The target is the HPr-rel-A system PqqD family peptide chaperone from a Gammaproteobacteria bacterium.

Target sequence: MAGTDLWRANLPGFFHWAVWDDEEEEVFYHQGSGETLLLNPLGAFILKIIGSAEISTEKLVQLAANHFKLPIDQALIDCIEMSLRTFAQKGLIQTHARDYPEFQAG

Starting minibinder: SESRAERRARVRAALQDPEALTRELIEHSGIDERRLQELARRAEDDPAAYEELRELVREMQRTFRENNGMRLELGDASIDEFAEVLRRRQ

This is the structural model for those sequences.
Amino acid sequence: MAGTDLWRANLPGFFHWAVWDDEEEEVFYHQGSGETLLLNPLGAFILKIIGSAEISTEKLVQLAANHFKLPIDQALIDCIEMSLRTFAQKGLIQTHARDYPEFQAG
Amino acid sequence: SESRAERRARVRAALQDPEALTRELIEHSGIDERRLQELARRAEDDPAAYEELRELVREMQRTFRENNGMRLELGDASIDEFAEVLRRRQ
């Protein structure tokens, strides 16, 4: 079976978030790295999902489209892939080969 | 009144100072601090007490939001810091 790379968060216990109720942008702080970001709703959604579970880019696109009521088109895919690259470059997430626990040898 | 930039700076500073943030959460929570301190001491060695502390921290975050119009979602590493601050306030 061809693997789909999964994104995982680096030290997700160190992800901290704050937002005032009258604002849409969220303040993010990564305790270990000291990174502080101001994230728009899509960026915050992406990072929160990855912080909670390993996920493929493809599934993340599906979840984001459903949540924001957007069509799945190349513009959405490009935006999410750029966000993922940015977060990876900052050391917040990394790719990982898919784990298939139900896969049986033999 | 506070500008958006000042709010963001204050929030950033609070997130980087877990002792001050813990004090603010306790003060706004309405939860008996002595109960929290006892739970924090038990949580060092008792997984059930640790989980109860984690759930109370979530409750404090919800109460904080209702009282202040700001949502906090702290990562699990903060639970250990929260417990340590509580134990030191003796």
């Amino acid at each position: 079976m061809a693997g789909t790379d999964l994104w995982r968060a680096n030290l997700p216990g160190f992800f901290h978030w704050a937002v005032w109720d009258d604002e849409e942008e969220e303040v993010f702080y990564h305790q270990g790295s000291g990174e502080t970001l101001l994230l728009n709703p899509l960026g915050a959604f992406i990072l929160k999902i990855i912080g909670s579970a390993e996920i493929s880019t493809e599934k993340l696109v599906q979840l984001a489209a459903n949540h924001f009521k957007l069509p799945i088109d190349q513009a959405l895919i490009d935006c999410i892939e750029m966000s993922l690259r940015t977060f990876a470059q900052k050391g917040l997430i990394q790719t990982h080969a898919r784990d298939y626990p139900e896969f049986q040898a033999g | 009144s506070e500008s958006r930039a000042e709010r963001r700076a204050r929030v950033r500073a609070a997130l980087q100072d877990p002792e001050a943030l813990t004090r603010e959460l306790i003060e706004h929570s309405g939860i008996d601090e002595r109960r929290l301190q006892e739970l924090a001491r038990r949580a060092e060695d008792d997984p059930a007490a640790y989980e109860e502390l984690r759930e109370l921290v979530r409750e404090m975050q919800r109460t904080f939001r209702e009282n202040n119009g700001m949502r906090l979602e702290l990562g699990d590493a903060s639970i250990d810091e929260f417990a340590e601050v509580l134990r030191r306030r003796q």

Every structure and binding outcome here is a computed prediction, and none has been measured.

The first trial set A77Q against the starting design, and the predicted advantage went to the start. A77, in the binder's fifth helix, had made a backbone hydrogen bond with the target's G13 and packed against its F14. The variant could not be placed on the target with confidence, but a long, polar glutamine may be a poor substitute for a methyl group beside that aromatic ring.

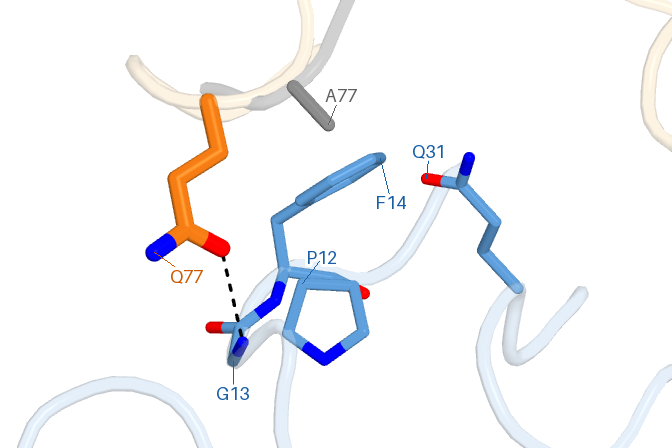
A77Q near the target's G13, F14 and Q31, with the old side chain in gray, the new one in orange and target residues in blue. Throughout, dashed lines are the polar contacts of just the one model drawn; the text counts only contacts that most of the models share.

M70Q and L72R, tried together, brought a large loss in predicted affinity. The binder's M70 had rested on the target's W20 from a loop, and L72, in the binder's strand, had covered the target's A18. No reliable pose emerged. Putting polar groups on these greasy surfaces probably carried a cost, though the trial could not apportion it between the edits.

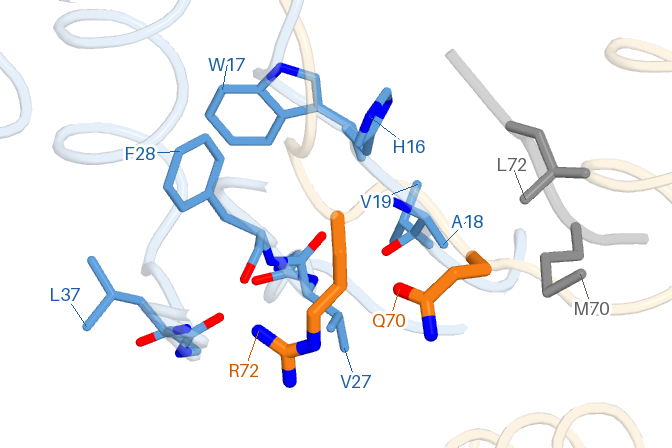
M70Q and L72R laid onto the earlier design's pose, near the target's H16, W17, A18, V19 and V27.

Q16P weakened predicted affinity for the target. Q16, in the loop after the binder's first helix, had lain against the target's Y29 and hydrogen-bonded to its T36. Proline has no polar side chain to make that bond, which may have mattered in the starting design, but the variant's placement was too uncertain to tell.

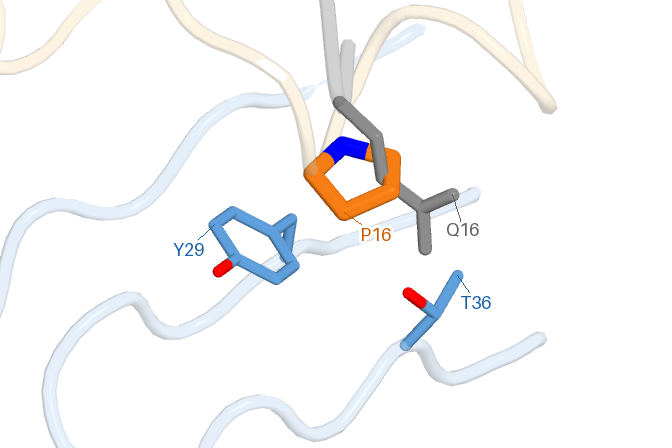
Q16P beside the target's Y29 and T36.

With M70I and L74H, modelled binding went down. Isoleucine kept a hydrophobic group at the position facing the target's W20, while histidine replaced a strand leucine that had packed against the target's H16. A more polar ring may have been a poorer partner there. With two edits and no dependable pose, neither could be singled out.

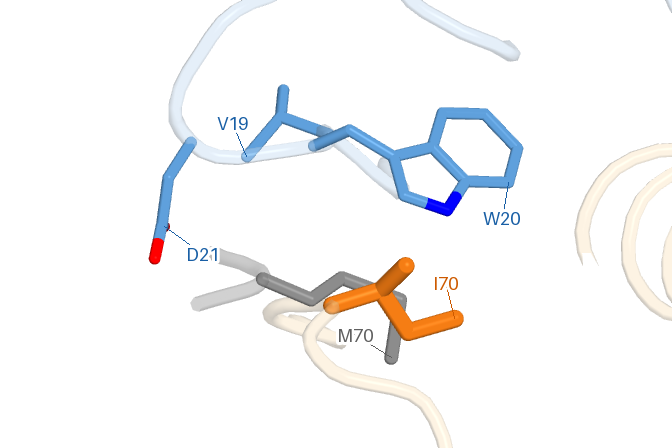
M70I, one of the trial's two edits, near the target's V19, W20 and D21.

Taken alone, L74S was expected to bind less tightly than the current lead, still the starting design. Serine is small and polar, and offers little of the surface that leucine had laid against the target's H16. The new contacts could not be resolved, but the result suggested that this strand position needs nonpolar bulk.

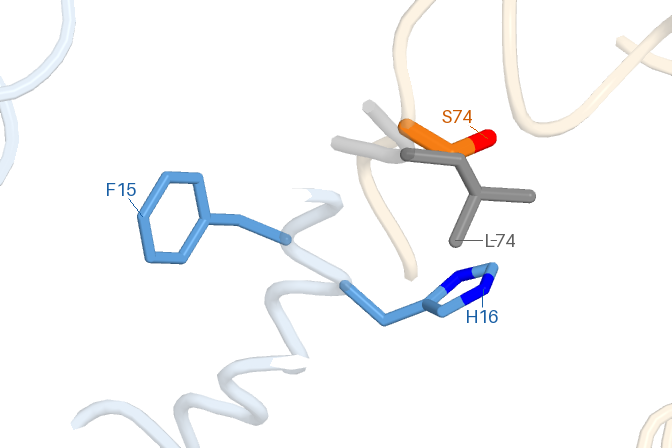
L74S beside the target's F15 and H16.

Q16I versus the current lead came out in the lead's favor in the prediction. Isoleucine could in principle cover the target's Y29, but it cannot reproduce glutamine's hydrogen bond to the target's T36. The model settled on no clear arrangement. In this background, at least, a greasier side chain was not enough.

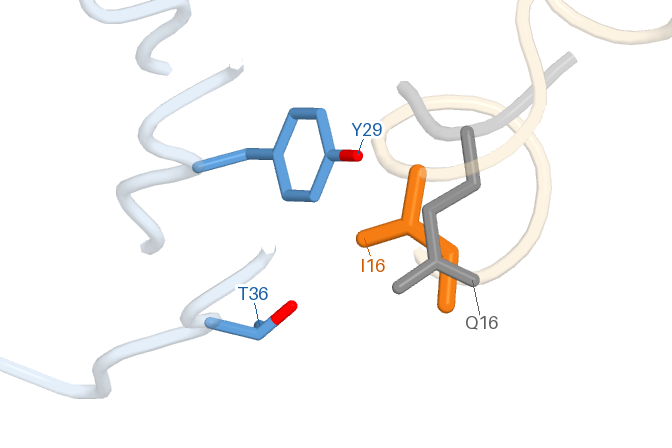
Q16I beside the target's Y29 and T36.

R8I with M70V gave a gain in predicted affinity, and the pair became the current lead. In the binder's first helix, R8 had formed salt bridges with the target's E23 and E25 and leaned on its V27 and L38. Isoleucine kept only the L38 contact, and the binder's V11 also came away from the target's V27. Meanwhile V70 touched the target's A18, V19 and W20, where methionine had reached only W20. That broader nonpolar fit may have outweighed the lost salt bridges, although this trial did not separate the edits.

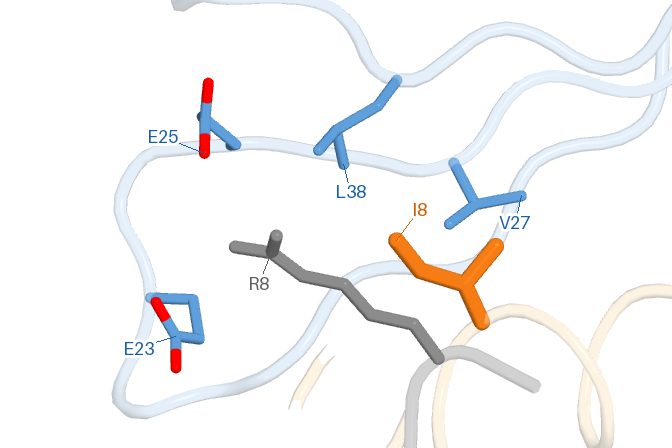
R8I, one of the trial's two edits, among the target's E23, E25, V27 and L38.

R7V, made on the new lead, weakened predicted affinity. R7, also in the binder's first helix, had packed against the target's W20 and E23 and formed salt bridges with its D22 and E23. Arginine suits such a loop, with a long stem for the tryptophan and a positive tip for the acids. Valine has neither the reach nor the charge, a plausible explanation even though the variant's pose was unresolved.

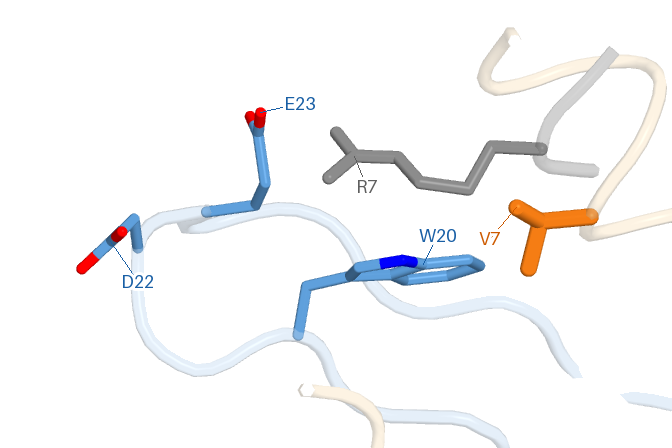
R7V beside the target's W20, D22 and E23.

With R65Y, modelled binding went up, and the edit was carried forward. R65, in the binder's fourth helix, had made a salt bridge with the target's D21. Tyrosine hydrogen-bonded to the same aspartate and also packed against it. An exposed salt bridge competes with water and often contributes little, so a less flexible side chain offering both a hydroxyl and a flat surface may have been the better partner.

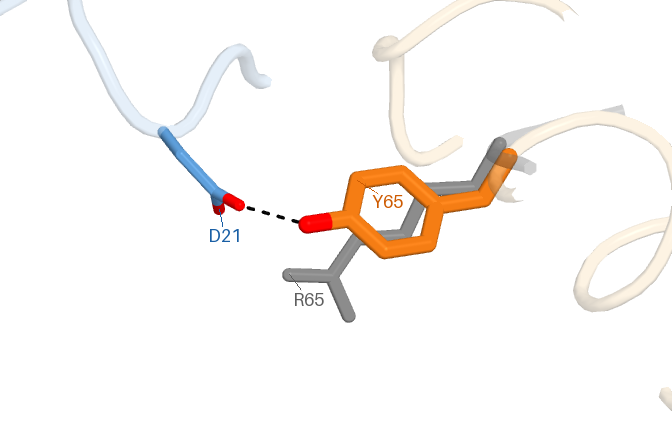
R65Y beside the target's D21.

The L15V variant was expected to bind far less tightly than the current lead. L15, at the end of the binder's first helix, had packed against the target's Y29. Valine is just as nonpolar but shorter, and its branching close to the backbone is less comfortable in a helix. It may have fallen short of the ring or disturbed the helix. There was no trustworthy pose to distinguish the two.

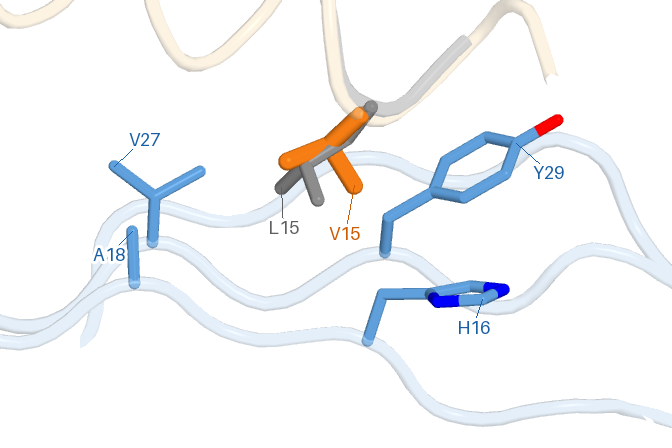
L15V near the target's H16, A18, V27 and Y29.

Set against the current lead, D76H was predicted to be at a large disadvantage. D76, at the start of the binder's fifth helix, had bonded to the target's G13 through its backbone, which histidine could in principle also do. The contacts therefore did not explain the loss, and the variant's position was uncertain. Aspartate often stabilizes the start of a helix, so its role may have been to hold that backbone in place.

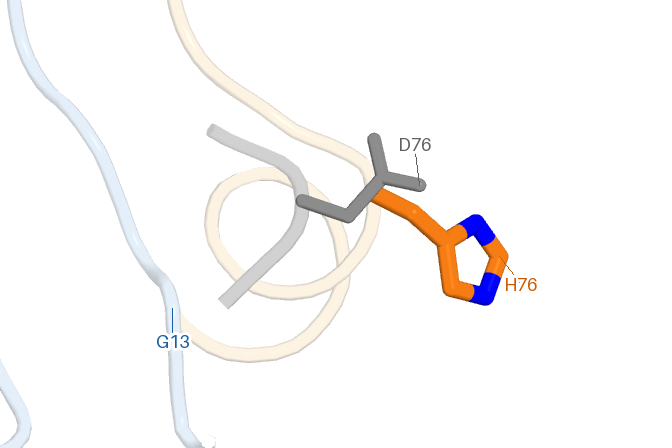
D76H beside the target's G13.

L15M with A77R produced a loss in predicted affinity. Methionine kept leucine's contact with the target's Y29 and also reached its H16, W17, A18 and V27. Arginine preserved the backbone bond to the target's G13 and the contact with its F14, and added packing against G13. Touching more of the target did not help. Long, flexible side chains can be costly to pin down, but neither edit could be blamed individually.

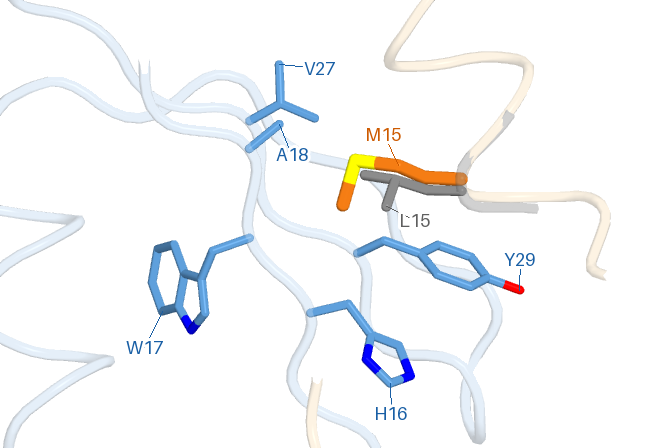
L15M, one of the trial's two edits, among the target's H16, W17, A18, V27 and Y29.

V70M, which restored the original residue, weakened predicted affinity. In the current lead, this loop valine packed against the target's A18 and W20. Methionine held only W20, and the binder's neighboring R71 lost a salt bridge with the target's D21. This isolated the benefit of valine, which stayed. Its compact shape probably seated the loop better against the target.

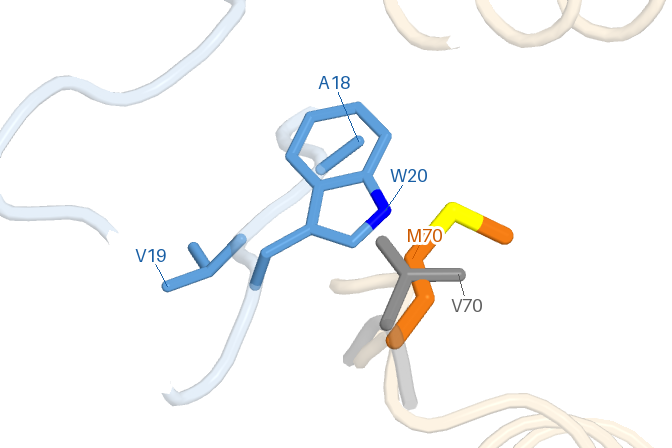
V70M beside the target's A18, V19 and W20.

When Q16P was tried on the current lead, which now carried R8I, R65Y and M70V, modelled binding went up and the edit was kept. Proline still packed against the target's Y29 but gave up the hydrogen bond to its T36, and the binder's I8 left the target's L38. These contacts did not explain the gain. The same edit had fared worse in the starting design, so stiffening this loop may help only when the rest of the binder sits suitably.

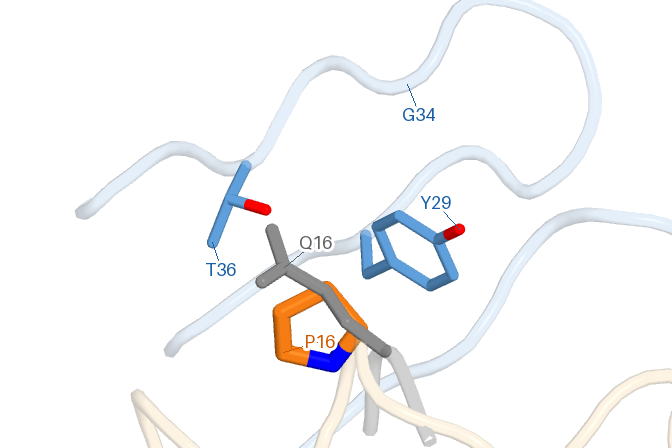
Q16P near the target's Y29, G34 and T36.

The E81T variant was expected to bind more tightly than the current lead, and took its place. E81, in the binder's fifth helix, had hydrogen-bonded to the target's Q31 in the starting design but by now only grazed it. Threonine re-established a hydrogen bond. A short, neutral side chain with a hydroxyl may have been easier to hold against that amide than a long, charged one.

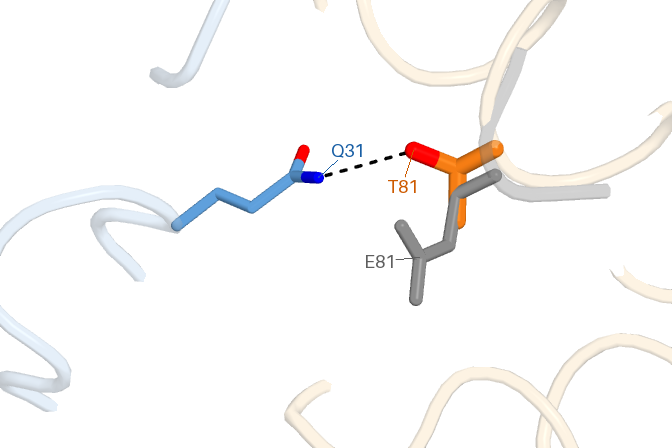
E81T beside the target's Q31.

I8D and A77Q together left the current lead with a large predicted advantage. The binder's I8 was by then packing against the target's W20 and E23, so aspartate would have removed nonpolar surface and brought a negative charge to an acidic loop. Glutamine again replaced the alanine against the target's F14, an edit that had been unfavorable alone in the starting design. Both may have contributed, but the complex was too poorly defined to confirm it.

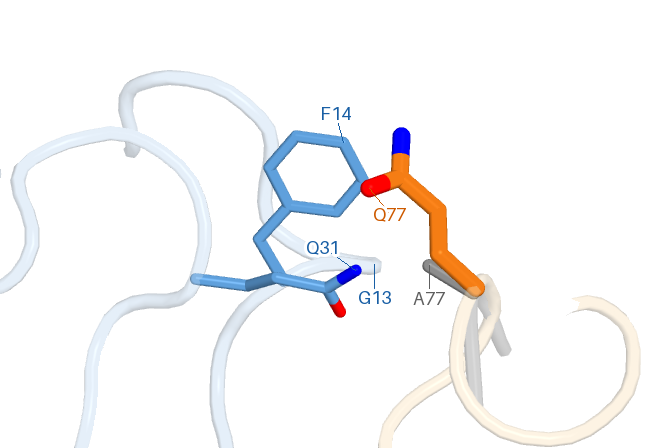
A77Q, one of the trial's two edits, laid onto the earlier design's pose near the target's G13, F14 and Q31.

L74Q led to a large loss in predicted affinity. Glutamine is close to leucine in size, but it ends in a polar amide where leucine had presented a nonpolar surface to the target's H16. No convincing pose was found. Together with the serine result, this suggested that the position needs hydrophobic character and that bulk alone will not do.

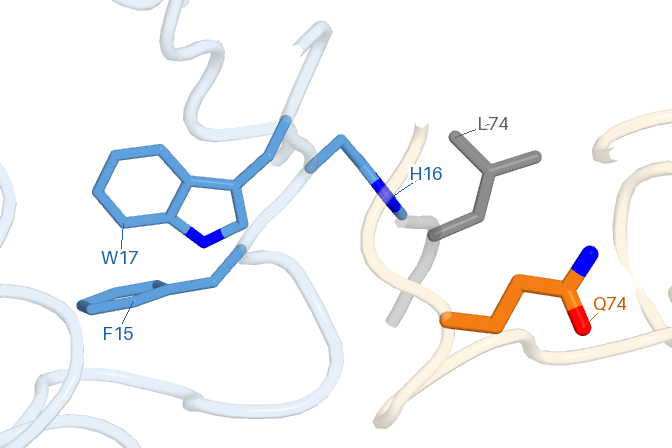
L74Q laid onto the earlier design's pose, near the target's F15, H16 and W17.

The best design overall carried R8I, Q16P, R65Y, M70V and E81T. It had a confidently modelled interface and was predicted to bind far better than the start.

Final minibinder: SESRAERIARVRAALPDPEALTRELIEHSGIDERRLQELARRAEDDPAAYEELRELVREMQRTFYENNGVRLELGDASIDTFAEVLRRRQ

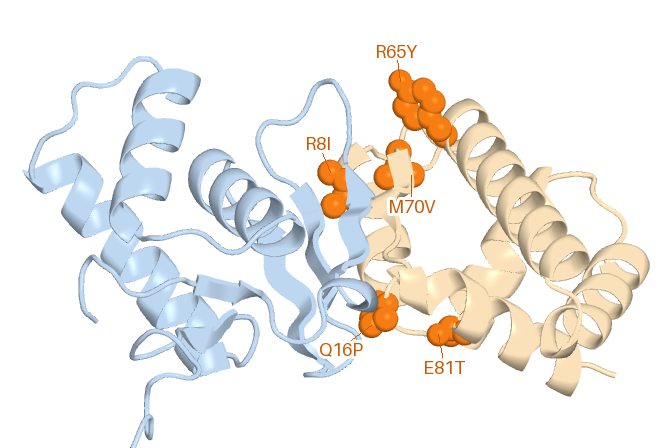
The final complex, with the target in pale blue, the binder in pale orange and the side chains that differ from the start as orange spheres.

The predictions favor a binder that runs a strand alongside the target's F15 to V19. Backbone hydrogen bonds from the binder's R71, E73 and G75 hold this pairing, and D76 and A77 extend it to the target's G13. Nonpolar side chains line the seam: valine at binder position 70 for the target's A18 and W20, leucines at 72 and 74 for its A18 and H16, and a small alanine at 77 for its F14. From the binder's first helix, I8 and V11 cover the target's W20, while L15 and the adjoining P16 meet its Y29, though proline helped only after other edits.

Around the edges, the predictions favor a tyrosine at binder position 65 for the target's D21 and a threonine at 81 for its Q31. The binder's R4 and R71 pair with the target's acidic loop, and its E73 with the target's K48. The predictions argue against polar residues at binder position 74, shortening L15 or R7 to valine, lengthening A77 and swapping D76 for histidine. Polar residues at 70 and 72 and an acid at 8 also look risky, although those were tested only in pairs of edits.